Side-chain replacements in a nanobody against an Ap4A hydrolase

An isoleucine on a target helix sits in the middle of this binding site, among nonpolar and polar neighbours and near a loop bearing two aspartates. The target is diadenosine tetraphosphate (Ap4A) hydrolase, a HIT family protein from unclassified Candidatus Dependentiae, and the binder is a 124-residue nanobody. Every structure and binding effect here is computed, not measured.

Target sequence, possibly one domain of the protein: MVRVMDIKNCIFCKIIAKEIPSDIILENDDILVIKDLHPKAPIHYLIIPKKHIVNIKELHDADLLNAAQIMIAARELSRKLSGDGSFRLIMNNGADSGQSVFHMHCHFLSGKKMLDF

Starting nanobody: EVQLVESGGGLVQPGGSLRLSCAASGFFIMFYAMSWVRQAPGKGLEWIGRILTGGKTNYNPSLKSLVTISRDNSKNTLYLQMNSLRAEDTATYYCAKGDFFVFVDDHFGNIDYWGQGTTVTVSS

Modelled complex:
Amino acid sequence: MVRVMDIKNCIFCKIIAKEIPSDIILENDDILVIKDLHPKAPIHYLIIPKKHIVNIKELHDADLLNAAQIMIAARELSRKLSGDGSFRLIMNNGADSGQSVFHMHCHFLSGKKMLDF
Amino acid sequence: EVQLVESGGGLVQPGGSLRLSCAASGFFIMFYAMSWVRQAPGKGLEWIGRILTGGKTNYNPSLKSLVTISRDNSKNTLYLQMNSLRAEDTATYYCAKGDFFVFVDDHFGNIDYWGQGTTVTVSS
Repeated sequence: MVRVMDIKNCIFCKIIAKEIPSDIILENDDILVIKDLHPKAPIHYLIIPKKHIVNIKELHDADLLNAAQIMIAARELSRKLSGDGSFRLIMNNGADSGQSVFHMHCHFLSGKKMLDF
Repeated sequence: EVQLVESGGGLVQPGGSLRLSCAASGFFIMFYAMSWVRQAPGKGLEWIGRILTGGKTNYNPSLKSLVTISRDNSKNTLYLQMNSLRAEDTATYYCAKGDFFVFVDDHFGNIDYWGQGTTVTVSS
């Protein structure tokens, strides 16, 4: 019930449905990859499962294949990079950890030397 | 290591039916678009169709009524069902693994790996 309302208000679901334009890099049936609007690195993509899953905390066993697809997408994106293919993945879970869109997504960052975390 | 092994080819009478299998190893077919392609003797490659990660199928319009692509993810196996076979369906049939990301305007440009093929001969 609440999840149906979340889907209608979700900006990523609207982008997936092509209701809102975005800078799509790559996609398949299950995954969308777009440029982040506010990049923190020369390459900053969002890897977005098309299924609306709120975040990692809300990931059910039935959705584990969607999580695996994020890792596969990151691997394939890295193979398109120049150099040694270095990248950083960040998944924010919850508002206090920096999640602002409550549709599970992974930041893919590359193109510069990353600071220690 | 990625491997694709087609089987089920052979001699079949005109009007007959045949099901080809493609056993995949080194990856899970559920995460990739999978295709069937054929090559008749002395001819170029002809794309038959594909099954996408969600199970949706796309077919060559000229073959759509004759073929069905399916898969069994638990056996990591792709299938091609062919019906009402004709002499012009004599060809080597290839199973093909797609790239993880799909570009819709080039059926062959998305292909990562090819099987060795299985030969189908339609003859009385």

Numbering runs sequentially along each chain, without an antibody scheme. The starting design is the first lead. In its CDR1, F31 rests on that isoleucine, target I72, and Y32 hydrogen-bonds to target R75. CDR2 faces target D29 and D30, while CDR3 spans the helix and the strand carrying target L26 and E27.

1. If the current lead acquires F100P in CDR3, which way does binding move? Prediction: Sharply downward. Binder F100 lies against target Q69, I72, A73 and E76 and makes a backbone hydrogen bond to target N28. The mutant cannot be placed reliably on the target. Proline removes the aromatic ring and constrains the backbone, and either effect could be responsible.

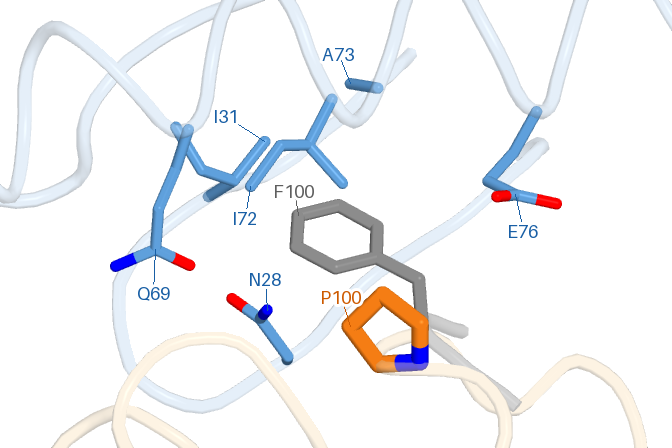
F100P is shown with target N28, I31, Q69, I72, A73 and E76, the old side chain gray, the new one orange and target residues blue. These views use one predicted model apiece and draw its polar contacts as dashes; a bond that most other predictions lack is treated as absent in the text.

2. Would I regret ordering F31V with G54D? Prediction: Probably; binding gets worse. Binder F31 covers target L65, A68 and I72, while G54 in CDR2 only grazes target D30. The mutant has no trustworthy bound model. Valine may be too short to reach the helix, or the added aspartate may be repelled by the acidic loop.

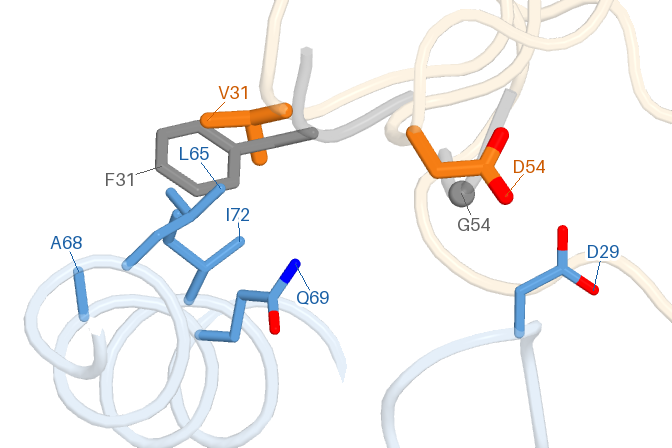
F31V and G54D are shown with target D29, L65, A68, Q69 and I72.

3. Would you expect F31L with L52K to destabilise the complex? Prediction: No, stability stays about the same, and the lead is unchanged. Binder L31 keeps target L65 and I72 but loses A68. In CDR2, K52 leans on target D29 as leucine does and adds a salt bridge to it. Elsewhere, binder F103 gains target K80 and binder F101 loses target L77. The gains and losses may cancel.

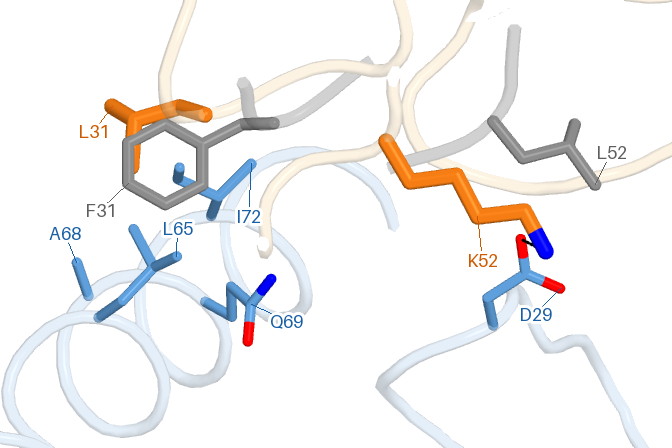
F31L and L52K are shown with target D29, L65, A68, Q69 and I72.

4. Does L52R with F103Y favour binding or disfavour it? Prediction: It favours binding strongly, and this mutant becomes the current lead. Binder R52 turns a simple contact with target D29 into a salt bridge. In CDR3, F103 touches target L26, whereas Y103 has no consistent partner in this model. Charge pairing is a plausible source of the gain, but neither replacement is tested alone, and the lysine bridge in mutant 3 comes with no net benefit.

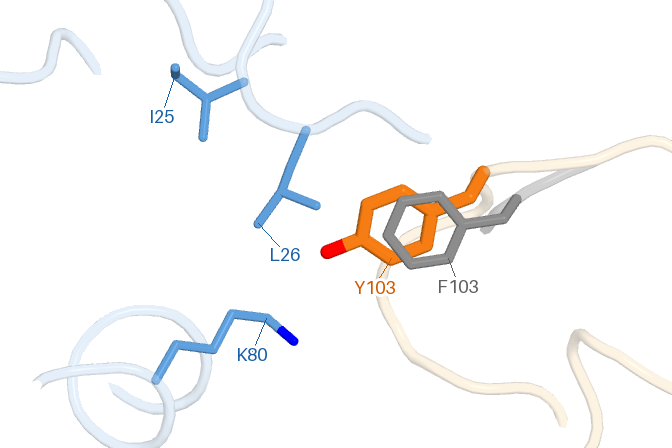
F103Y is shown with target I25, L26 and K80.

5. Should I prioritise G54S when choosing binders to make? Prediction: Yes; binding rises, and S54 joins the current lead. Neither glycine nor serine at this CDR2 position holds a lasting contact with the target, so the contacts do not explain the gain. Serine might act by making the loop less flexible.

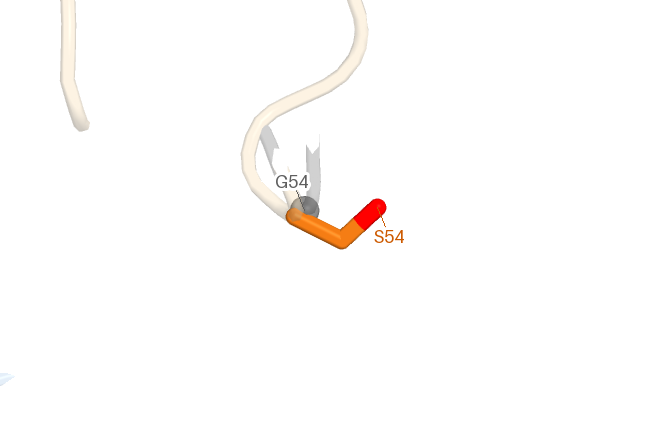
G54S is shown, with no target residue near enough to draw.

6. Does the mutant with F100H and V102N retain less affinity than the current lead? Prediction: Yes, far less. In the lead, binder F100 reaches target I31 as well as the helix, and binder V102 pairs backbone to backbone with target E27. No dependable complex emerges for the mutant. Both replacements make CDR3 more polar, which probably suits this partly nonpolar surface poorly.

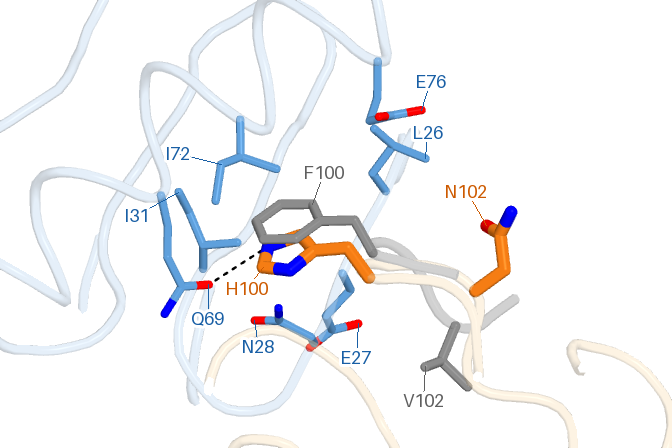
F100H and V102N are shown with target L26, E27, N28, I31, Q69, I72 and E76.

7. Suppose the current lead takes on F101H and Y103M: where does binding go? Prediction: Downward, most likely. Binder F101 touches target L26, E27, V33, A73 and E76. Histidine keeps L26 and E27 and hydrogen-bonds to the E27 backbone, but gives up the rest. Binder Y103, now modelled against target L26, yields to a methionine on target E27. Binder F100 also gains target L26, and binder F31 loses target Q69. The smaller reach of H101 may be the main cost, though M103 could contribute.

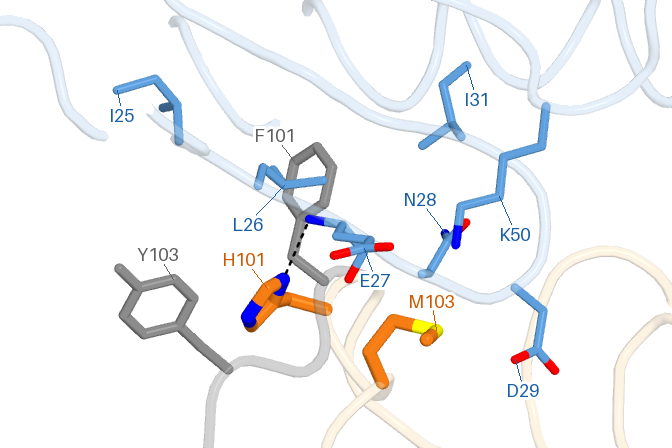
F101H and Y103M are shown with target I25, L26, E27, N28, D29, I31 and K50.

8. Is F100P something I would regret ordering in the current lead? Prediction: Probably; binding gets much worse, as it does in the starting design. This time a bound model is available. Binder P100 keeps the backbone hydrogen bond to target N28 but loses the packing against I31, Q69, I72, A73 and E76. Binder F101 shifts from target V33 towards N28 and I31, and binder F31 loses target Q69. The hydrogen bond apparently cannot make up for the missing ring.

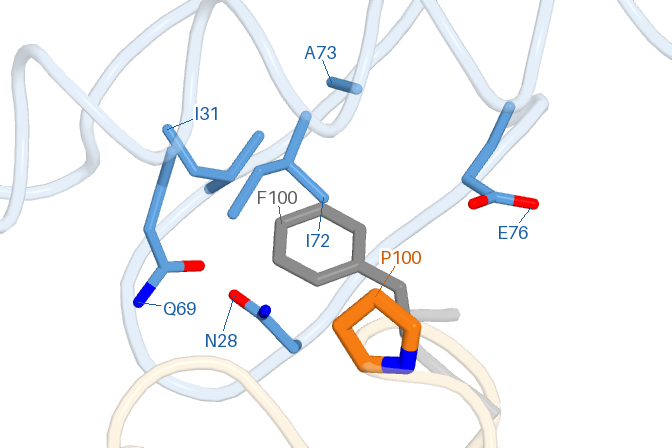
F100P is shown with target N28, I31, Q69, I72, A73 and E76.

9. Are F31W and Y32W together likely to destabilise the complex? Prediction: Yes, severely. Binder F31 sits on target L65, A68, Q69 and I72, and binder Y32 hydrogen-bonds to target R75. The mutant's position on the target is uncertain. Adjacent indole rings may crowd CDR1, and losing the tyrosine may break the bond to R75.

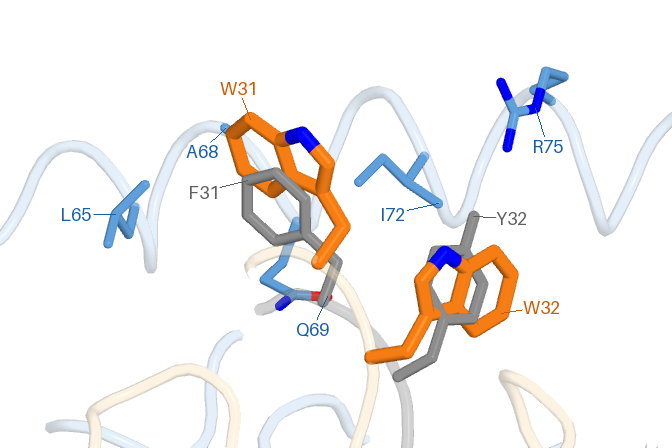
F31W and Y32W are shown with target L65, A68, Q69, I72 and R75.

10. Is binding favoured or disfavoured by F100M? Prediction: Heavily disfavoured. Binder M100 keeps the backbone bond to target N28 and still meets Q69, I72 and A73, but no longer I31 or E76. New hydrogen bonds from binder T53 to target N28 and from binder S54 to target D29 do not compensate. Since methionine is also nonpolar, the site seems to need the broad, flat shape of phenylalanine.

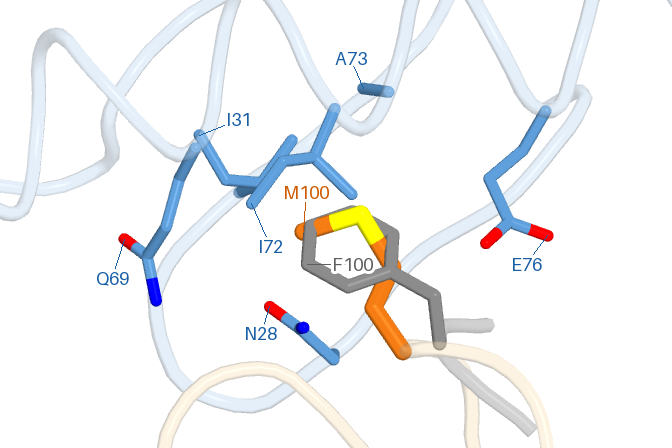
F100M is shown with target N28, I31, Q69, I72, A73 and E76.

11. Does M30W with D99H deserve priority among binders to make? Prediction: Yes; binding rises, and both replacements enter the current lead. In CDR1, M30 rests on target L65, which W30 only brushes. In CDR3, neither D99 nor H99 has a persistent target contact, so the contacts leave the gain unexplained. Binder D99 does lie near target E76 in the starting model, making relief of charge repulsion one possibility.

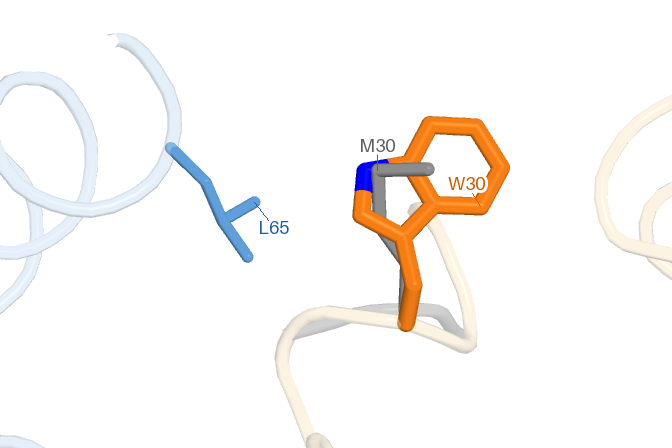
M30W is shown with target L65.

12. Does the mutant with F31H and T53E hold less affinity than the current lead? Prediction: Yes, much less. In the lead, binder F31 covers target L65, A68, Q69 and I72, and T53 in CDR2 hydrogen-bonds to target D30. The mutant settles into no convincing bound arrangement. Histidine may be too polar for the helix patch, and glutamate may be repelled by D30; their shares cannot be separated.

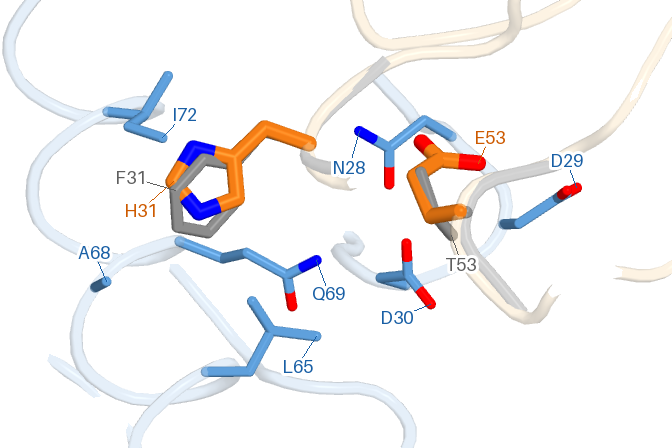
F31H and T53E, laid onto the earlier design's pose, are shown with target N28, D29, D30, L65, A68, Q69 and I72.

13. If R52D enters the current lead, in which direction does binding move? Prediction: Steeply downward. The salt bridge from binder R52 to target D29 gives way to two negative charges side by side. This lone replacement suggests that charge matters here, since it both removes an attraction and adds a repulsion.

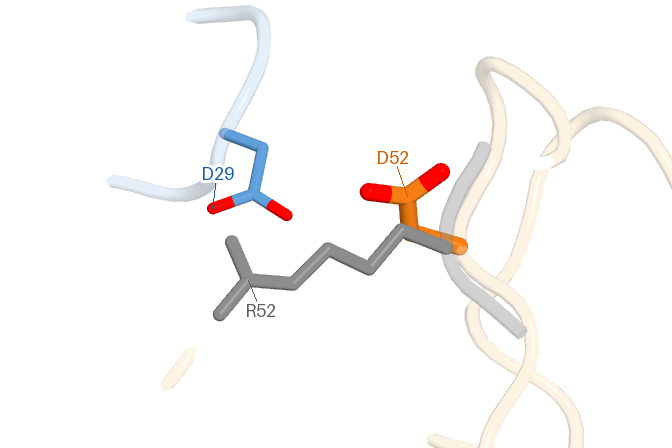
R52D is shown with target D29.

14. Would I regret ordering F31S? Prediction: Probably; binding becomes far weaker. Where binder F31 spreads across target L65, A68, Q69 and I72, serine only skims I72. A small polar side chain presumably leaves this largely nonpolar patch uncovered.

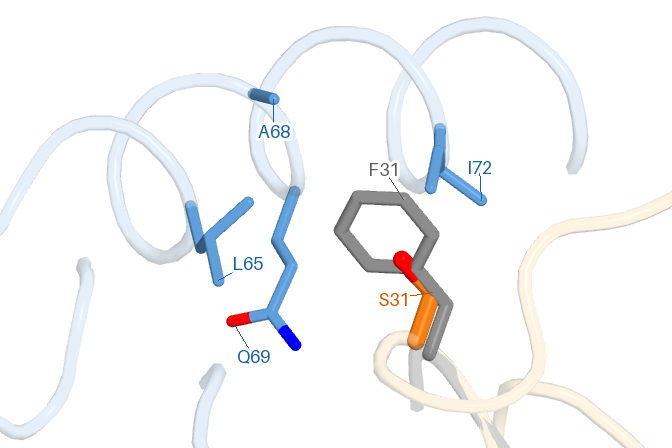
F31S is shown with target L65, A68, Q69 and I72.

15. Would you expect F100S with F101I to destabilise the complex? Prediction: Yes, greatly. Between them, binder F100 and F101 cover target L26, E27, I31 and V33 on the strands and Q69, I72, A73 and E76 on the helix. The mutant yields no reliable complex, probably because serine and isoleucine together cannot fill the space the rings occupy.

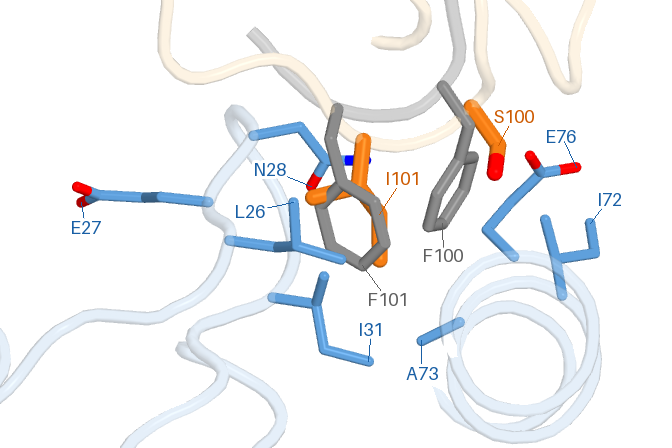
F100S and F101I are shown with target L26, E27, N28, I31, I72, A73 and E76.

The best design overall is mutant 11, which carries M30W, L52R, G54S, D99H and F103Y. It is predicted to bind far better than the start, and its interface is modelled with confidence.

Final nanobody: EVQLVESGGGLVQPGGSLRLSCAASGFFIWFYAMSWVRQAPGKGLEWIGRIRTSGKTNYNPSLKSLVTISRDNSKNTLYLQMNSLRAEDTATYYCAKGHFFVYVDDHFGNIDYWGQGTTVTVSS

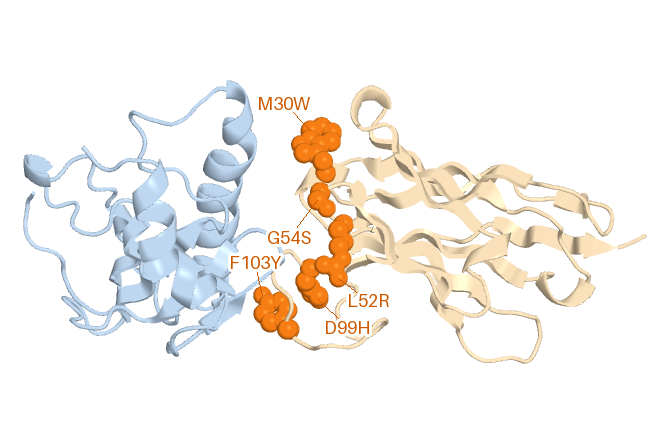
The whole final complex is shown with the target pale blue, the binder pale orange and side chains that differ from the start as orange spheres.

What does this target want from a binder? The predictions favour phenylalanine at binder positions 100 and 101, between the target's helix and strands, with the clearest evidence at 100. They also favour a sizeable nonpolar side chain at 31, over target L65 and I72. Phenylalanine serves there, and leucine appears tolerable alongside L52K.

Around this core, the favoured design pairs binder R52 with target D29 and keeps hydrogen bonds from binder Y32, T53 and the V102 backbone to target R75, D30 and E27, respectively. In the final model, binder Y103 also lies against target L26 and K80 and hydrogen-bonds to K80. Binder S54, and W30 together with H99, are favoured for reasons the contacts do not reveal.

The predictions argue against acidic residues in CDR2, especially at 52, against serine at 31, and against proline or methionine at 100. With less certainty, because the replacements come in pairs, they also discourage polar residues at 100 to 102, valine or histidine at 31, and twin tryptophans at 31 and 32.